Client: The target is the putative monooxygenase ydhR from Pseudonocardia: MAAMQTFVITFRLHDMTDDGYRALRDELAPAFAELPGLLATVWLADAATGTFGGVHLFTDTGAADAFAESRLFRTVVLCPHLADLRVQRFTVDETTTRRTQPGIRIVPTGAITLWPTAGTRSG

The starting minibinder is: SLEKLPEKMGIPEKTFDIMTKVLDHAESENFPEVMEKLLKKADKDTPEILIAEVKKAINTGEYSPETVENLKKFLKKLEEKRNQ

Predicted structure:
Amino acid sequence: MAAMQTFVITFRLHDMTDDGYRALRDELAPAFAELPGLLATVWLADAATGTFGGVHLFTDTGAADAFAESRLFRTVVLCPHLADLRVQRFTVDETTTRRTQPGIRIVPTGAITLWPTAGTRSG
Amino acid sequence: SLEKLPEKMGIPEKTFDIMTKVLDHAESENFPEVMEKLLKKADKDTPEILIAEVKKAINTGEYSPETVENLKKFLKKLEEKRNQ
């Protein structure tokens, strides 16, 4: 059985202006949005320390593993403007996470949730 | 496009190619042979960039102890090449 996974990726900027980082995010965001099995991403900023990053939630270990081997992930790791880069990977506590999801709702045009319903785990 | 993303992020294409192959083979039985081929591809003018990128990969926390061990071997060889 595959469990939901999350990556917490943090870094500082090197040789890059605030506008440069905005442009970099504009390149990265669409690539993340198209990742198979990505459920959500939260982009992080702490201007006081100059620390930035993202929290990236994947539907299962297979999707997380594919991301870790992906061209996108390797681009992030190898980008010279992302200094002190750290990657932490966690298995999601799905029960507790679902109990704290304020954005889970049904809207008039259809159901949109932050936490997708899991598909069949076996054939 | 995802294909052009490394270049857009400031990663020279050759550096990305070498590092991708190192990471793809880091736990392979033939890593020493792969490493030798990749060291030949490393330009005399790019060892500093590769050295920085290997150190970065070692320090991310994502890679296994075996991968890190082999990255350190590659790093040592790059540093030796820089000094020639």
């Amino acid at each position: 059985m595959a469990a939901m996974q999350t990556f917490v990726i943090t870094f500082r900027l090197h040789d890059m202006t605030d506008d440069g980082y905005r442009a970099l995010r504009d390149e990265l965001a669409p690539a993340f949005a198209e990742l198979p099995g990505l459920l959500a991403t939260v982009w992080l900023a702490d201007a006081a320390t100059g620390t930035f990053g993202g929290v990236h939630l994947f539907t299962d270990t297979g999707a997380a593993d594919a991301f870790a081997e992906s061209r996108l992930f390797r681009t992030v790791v190898l980008c010279p403007h992302l200094a002190d880069l750290r990657v932490q990977r966690f298995t999601v506590d799905e029960t507790t996470t679902r109990r704290t999801q304020p954005g889970i709702r049904i809207v008039p045009t259809g159901a949109i949730t932050l936490w997708p319903t899991a598909g069949t785990r076996s054939g | 496009s995802l294909e052009k993303l490394p270049e857009k992020m400031g990663i020279p294409e050759k550096t990305f190619d070498i590092m991708t192959k190192v990471l793809d083979h880091a736990e392979s039985e033939n890593f020493p042979e792969v490493m030798e081929k990749l060291l030949k591809k490393a330009d005399k003018d790019t060892p500093e960039i590769l050295i920085a990128e290997v150190k970065k990969a070692i320090n991310t926390g994502e890679y296994s102890p075996e991968t890190v061990e082999n990255l350190k071997k590659f790093l040592k060889k790059l540093e030796e090449k820089r000094n020639q």

Consultant: Every structure and outcome here reflects a computer prediction of the interface, not a laboratory measurement.

Client: Binder Leu5 rests against target Glu27 and Thr75, while binder Glu62 touches Phe73 and Val87 and forms a salt bridge with Arg89. Would a variant with L5I and E62D beat the starting design?

Consultant: Probably not; it is predicted to fall far short. Ile5 only grazes the target, Asp62 finds no lasting partner, and binder Thr60 loses its backbone hydrogen bond with target Val87. Aspartate may be too short, though either mutation could be responsible.

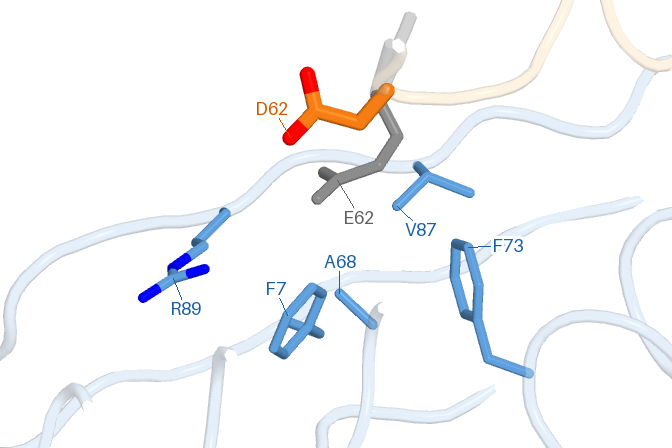
E62D near target Phe73, Val87 and Arg89, with the old side chain gray, the new one orange and target residues blue. Only one of the repeated predictions is pictured each time, with dashes for its possible hydrogen bonds; the text follows the consensus of the predictions, so the two can differ.

Client: Glu53, in the binder's fourth helix, lies against target Leu78. Does the binder bind better with E53L?

Consultant: Yes, the prediction is better, and this becomes the running best. Leu53 keeps that contact, and binder Lys56 now reaches Leu78 too. An exposed leucine probably suits a hydrophobic neighbor better than a charged one.

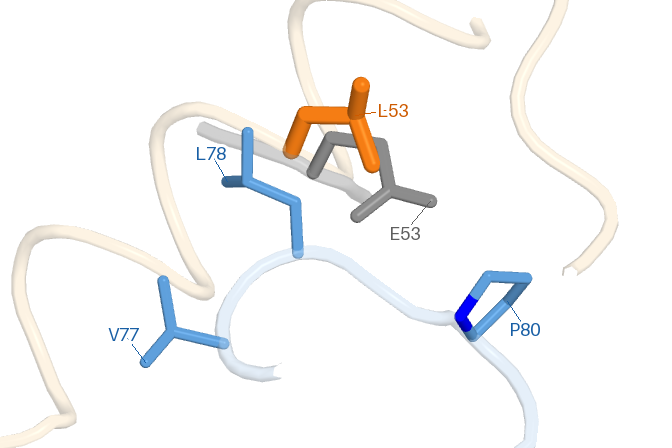
E53L beside target Val77, Leu78 and Pro80.

Client: Binder loop residue Ile11 touches target Thr75, Leu78 and Cys79, and binder Asn59 brushes Leu85 and Arg86. What is the expected effect of I11M with N59W?

Consultant: They are expected to diminish binding greatly. Met11 adds target Pro80, but Trp59 settles against nothing on the target, and binder Met19 loses Leu78. The extra bulk may disturb the surrounding fit.

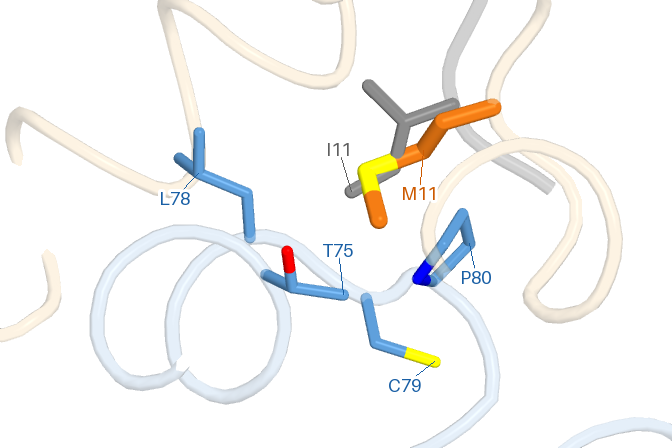
I11M with target Thr75, Leu78, Cys79 and Pro80.

Client: Binder Leu5 now contacts target Leu28 and Thr75, and binder Phe16 covers Arg71, Arg74, Thr75 and Leu78. Do L5P and F16E push affinity up or down?

Consultant: Far down, by prediction, and the binder cannot be placed reliably. Proline may distort the first helix, while glutamate replaces a broad hydrophobic surface with a charge.

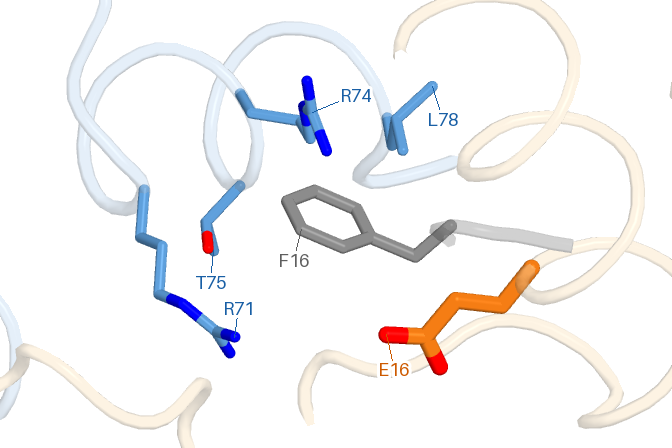
F16E with target Arg71, Arg74, Thr75 and Leu78.

Client: Binder Lys56 hydrogen-bonds to the backbone of target Val77, Cys79 and Leu82. If K56R were built together with L5V, at the Leu28 contact, would it beat the running best?

Consultant: Probably not; it is predicted to fall short. Arg56 preserves those bonds, but Val5 misses Leu28, and binder Pro6 loses target Arg71 and Thr75. That suggests the smaller valine shifts the first helix, although arginine may share the blame.

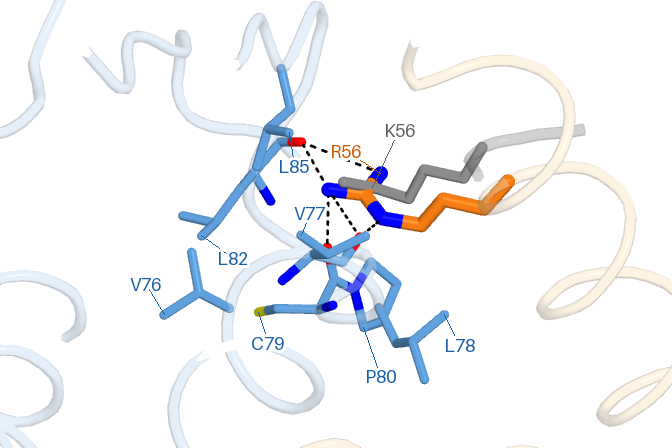
K56R among target Val77, Leu78, Cys79 and Leu82.

Client: Leu23, in the binder's second helix, leans on target Arg74. Is binding better with L23V?

Consultant: No, it is modelled as much worse. Val23 hardly reaches Arg74, and binder Thr60 loses its backbone bond with target Val87. Leucine's length probably helps seat the binder against the arginine's hydrocarbon stem.

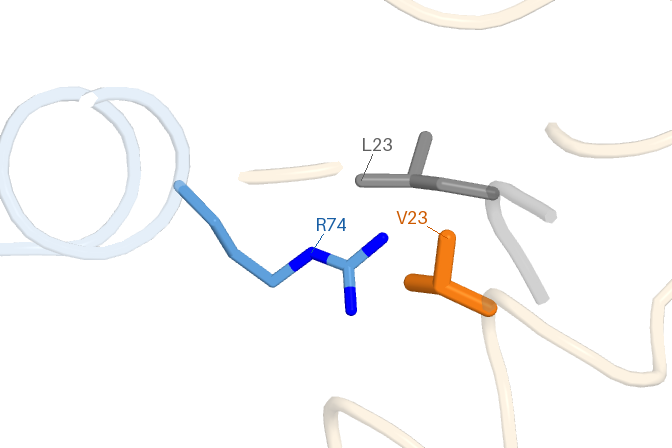
L23V beside target Arg74.

Client: Met9, in the binder's first helix, nestles among target Leu24, Leu28, Thr75, Val76 and Cys79. What should I expect from M9F?

Consultant: A large predicted loss of binding. Phe9 occupies much the same pocket, but binder Ile11 loses Thr75 and Cys79, and binder Leu5 loses Leu28. In this setting the rigid ring seems to displace its neighbors.

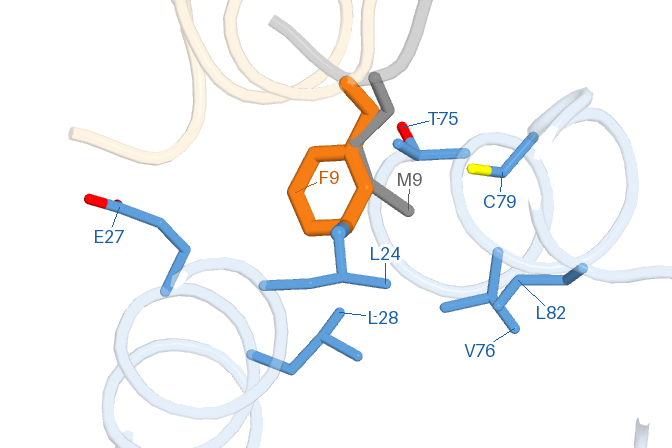
M9F among target Leu24, Leu28, Thr75, Val76 and Cys79.

Client: Binder Leu5 and Ile11 share target Thr75, with the former also touching Leu28 and the latter Leu78 and Cys79. Which way do L5V and I11F move affinity?

Consultant: Sharply down, in the prediction. Val5 retains only Thr75, and Phe11 exchanges its old partners for target Pro80. The ring may be too large for isoleucine's niche, adding to any cost of valine.

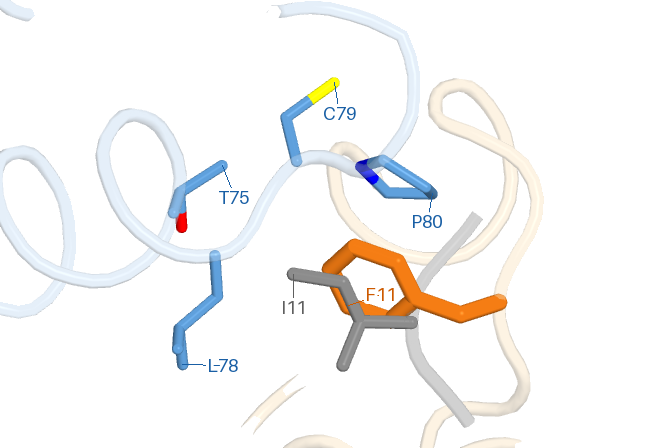
I11F with target Thr75, Leu78, Cys79 and Pro80.

Client: Binder Met9 fills the pocket by target Leu28. Binder Thr60 touches Val77 and Leu85 and bonds backbone to backbone with Val87. Would M9Y with T60W outdo the running best?

Consultant: Probably not; the computed result is far worse. Trp60 keeps the backbone bond and adds target Phe73, but Tyr9 turns toward Met16 and His81 and hydrogen-bonds to Glu27. Its hydroxyl may favor leaving the hydrophobic pocket, though the two effects cannot be separated.

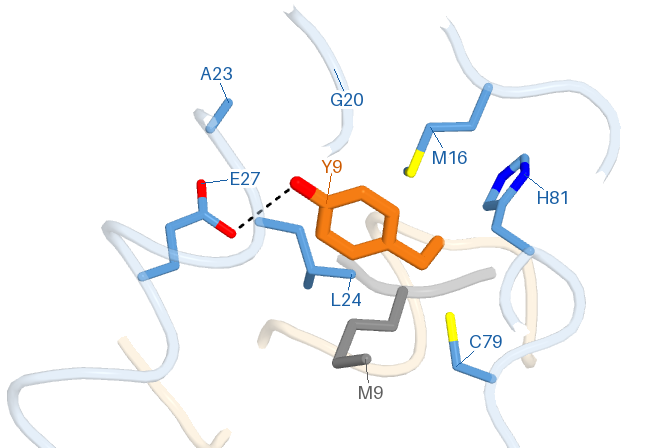
M9Y near target Met16, Leu24, Glu27 and His81.

Client: Binder Leu23 meets target Arg74, and in the running best binder Glu62 lies against Phe73 and Val87. Do L23F and E62R improve binding?

Consultant: No, predicted binding is much worse. Phe23 adds target Leu78, but binder Lys56 loses it, and Arg62 sits close to target Arg89. Crowding and repulsion between positive charges are both plausible causes.

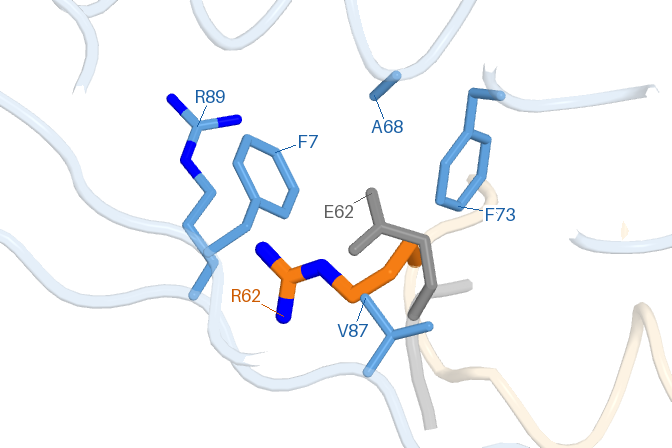
E62R near target Phe73, Val87 and Arg89.

Client: Binder Thr60 and Glu62 both meet target Val87, through a backbone bond and side-chain contact respectively. What is the expected effect of T60F with E62K?

Consultant: They are expected to diminish binding. Phe60 spreads over target Phe73, Val77, Leu85 and Val87 but loses the backbone bond. Lys62 bonds to Val87's backbone instead, while giving up Phe73. The added hydrophobic contact apparently does not repay those losses.

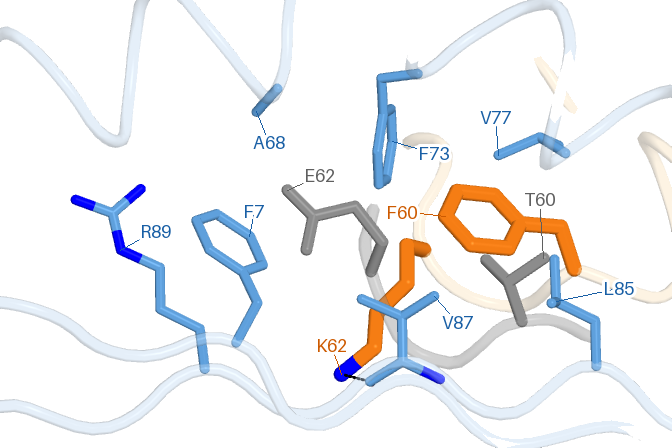
T60F and E62K near target Phe73, Val77, Leu85, Val87 and Arg89.

Client: Thr20, in the binder's second helix, only skims target Arg74. Does T20S raise or lower affinity?

Consultant: It lowers the predicted affinity. Position 20 gains a backbone hydrogen bond to Arg74, yet binder Ile11 loses target Thr75, and binder Thr60 loses Leu85 and its bond with Val87. Removing a methyl group may let the binder tilt.

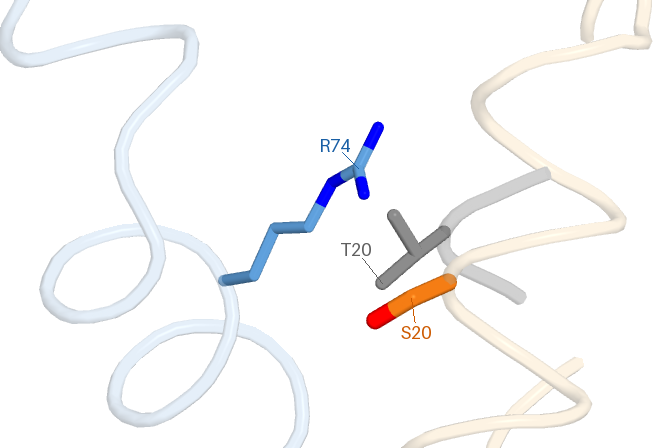
T20S beside target Arg74.

Client: Binder Lys8 forms a salt bridge with target Glu27, and binder Ile11 sits among Thr75, Leu78 and Cys79. Would K8N with I11Y beat the running best?

Consultant: Probably not; it is predicted to trail badly, with no dependable binding arrangement. Asparagine cannot supply the positive charge, and tyrosine may overfill the niche. Either could matter.

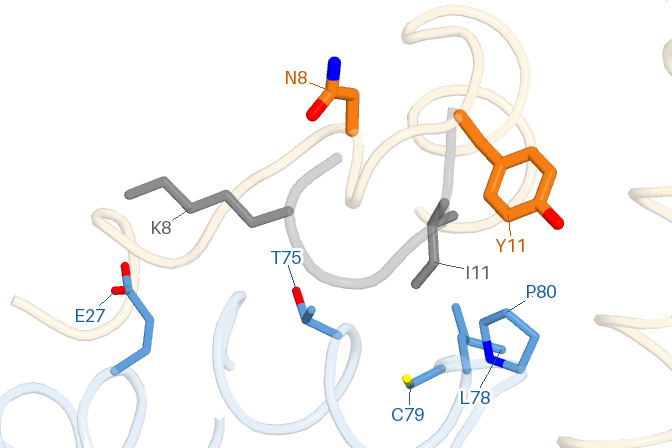
I11Y and K8N, overlaid on the running best's pose, near target Glu27, Thr75, Leu78 and Cys79.

Client: Take binder Lys8, paired with target Glu27, and binder Leu23, against Arg74. Is binding better with K8R and L23E?

Consultant: No, it is computed to be far worse. Arg8 keeps the salt bridge and Glu23 makes one with Arg74, but binder Leu5 loses target Leu28, and binder Thr60's backbone bond disappears. Binder Asp24 already pairs with Arg74 in the starting design, so another acid may offer less than leucine's hydrophobic surface.

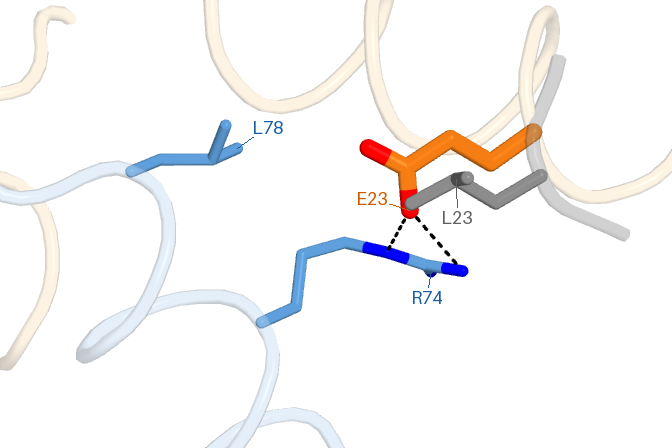
L23E beside target Arg74 and Leu78.

Client: Binder Phe16 spans target Arg71, Arg74, Thr75 and Leu78, while binder Asn59 lightly touches Leu85 and Arg86. What do you expect from F16H with N59E?

Consultant: Much weaker predicted binding. His16 keeps Arg71 and hydrogen-bonds to Thr75 but lets go of Arg74 and Leu78, and Glu59 has no consistent partner. A smaller, polar ring probably covers this patch poorly, though position 59 may contribute.

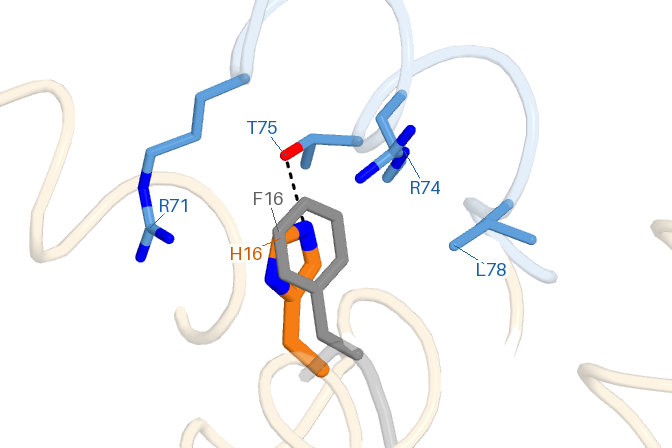
F16H with target Arg71, Arg74, Thr75 and Leu78.

Client: At those same binder positions, with Phe16 over target Leu78 and Asn59 near Arg86, do F16E and N59R send affinity up or down?

Consultant: Steeply down, according to the prediction, with no trustworthy placement of the binder. Both variants containing Glu16 behave this way, suggesting that the nearby target arginines do not make an acid a substitute for phenylalanine. Neither tests it alone, however.

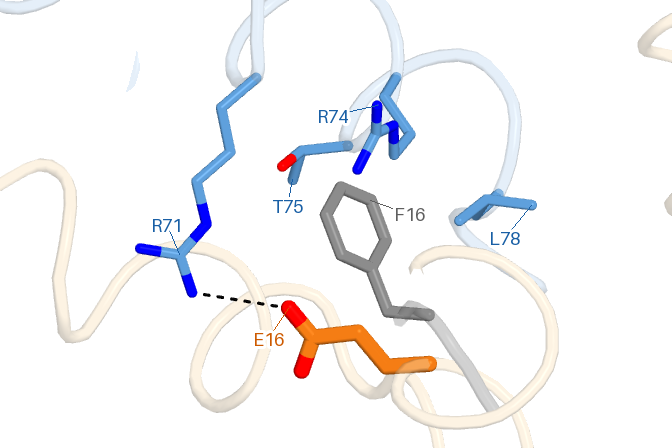
F16E against the target patch of Arg71, Arg74, Thr75 and Leu78.

Client: Binder Met9 sits by target Leu24, Leu28 and Cys79, and binder Glu62 touches Phe73 and Val87. Would M9F with E62Y beat the running best?

Consultant: Most likely, yes; predicted binding improves, and it becomes the running best. Phe9 occupies the pocket, while Tyr62 extends across target Phe7, Ala68, Phe73, Val87 and Arg89 and hydrogen-bonds to Arg89. Since M9F alone fares much worse, the gain appears to come from tyrosine, whose ring suits the hydrophobic patch and whose hydroxyl suits its polar edge. Whether Phe9 helps alongside it is unknown.

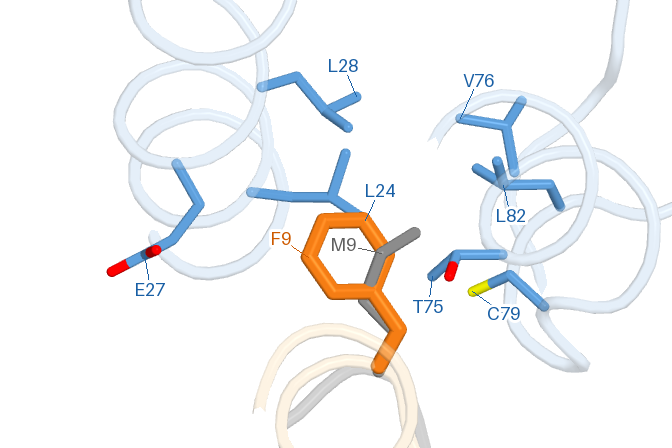
M9F within the target pocket of Leu24, Glu27, Leu28, Thr75 and Cys79.

Client: Which design is best overall?

Consultant: The one carrying M9F, E53L and E62Y, which has a confidently modelled interface and is predicted to bind far better than the start: SLEKLPEKFGIPEKTFDIMTKVLDHAESENFPEVMEKLLKKADKDTPEILIALVKKAINTGYYSPETVENLKKFLKKLEEKRNQ

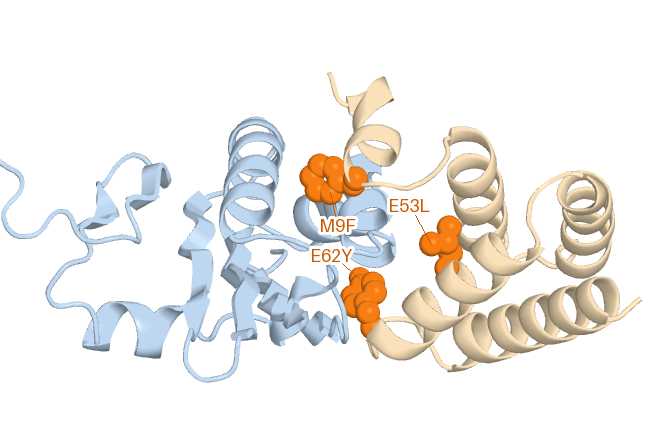
The whole final complex, with the target pale blue, the binder pale orange and side chains that differ from the start as orange spheres.

Client: What does this target want from a binder?

Consultant: The predictions favor hydrophobic cover around the target helix running from Arg71 to Leu78. Binder Ile11, Phe16, Met19 and Leu53 surround target Leu78, and binder Leu23 lies along Arg74. They also favor leucine at binder position 5, a hydrophobic side chain at 9 facing target Leu24 and Leu28, and tyrosine at 62, over target Phe73 and Val87.

Polar contacts frame that core. Binder Lys8 pairs with target Glu27, binder Asp24 with Arg74, and binder Lys56 bonds to the backbone of Val77, Cys79 and Leu82. Binder Thr60's backbone bond to target Val87 is missing in many variants with weaker predicted binding.

The predictions disfavor trimming binder Thr20 or Leu23. Less certainly, because the mutations come in pairs, they disfavor replacing Leu5, enlarging Ile11 or Thr60, making position 16 polar, or putting a positive charge at 62, near target Arg89. A new hydrogen bond or salt bridge appears to be worth little when the surrounding contacts loosen.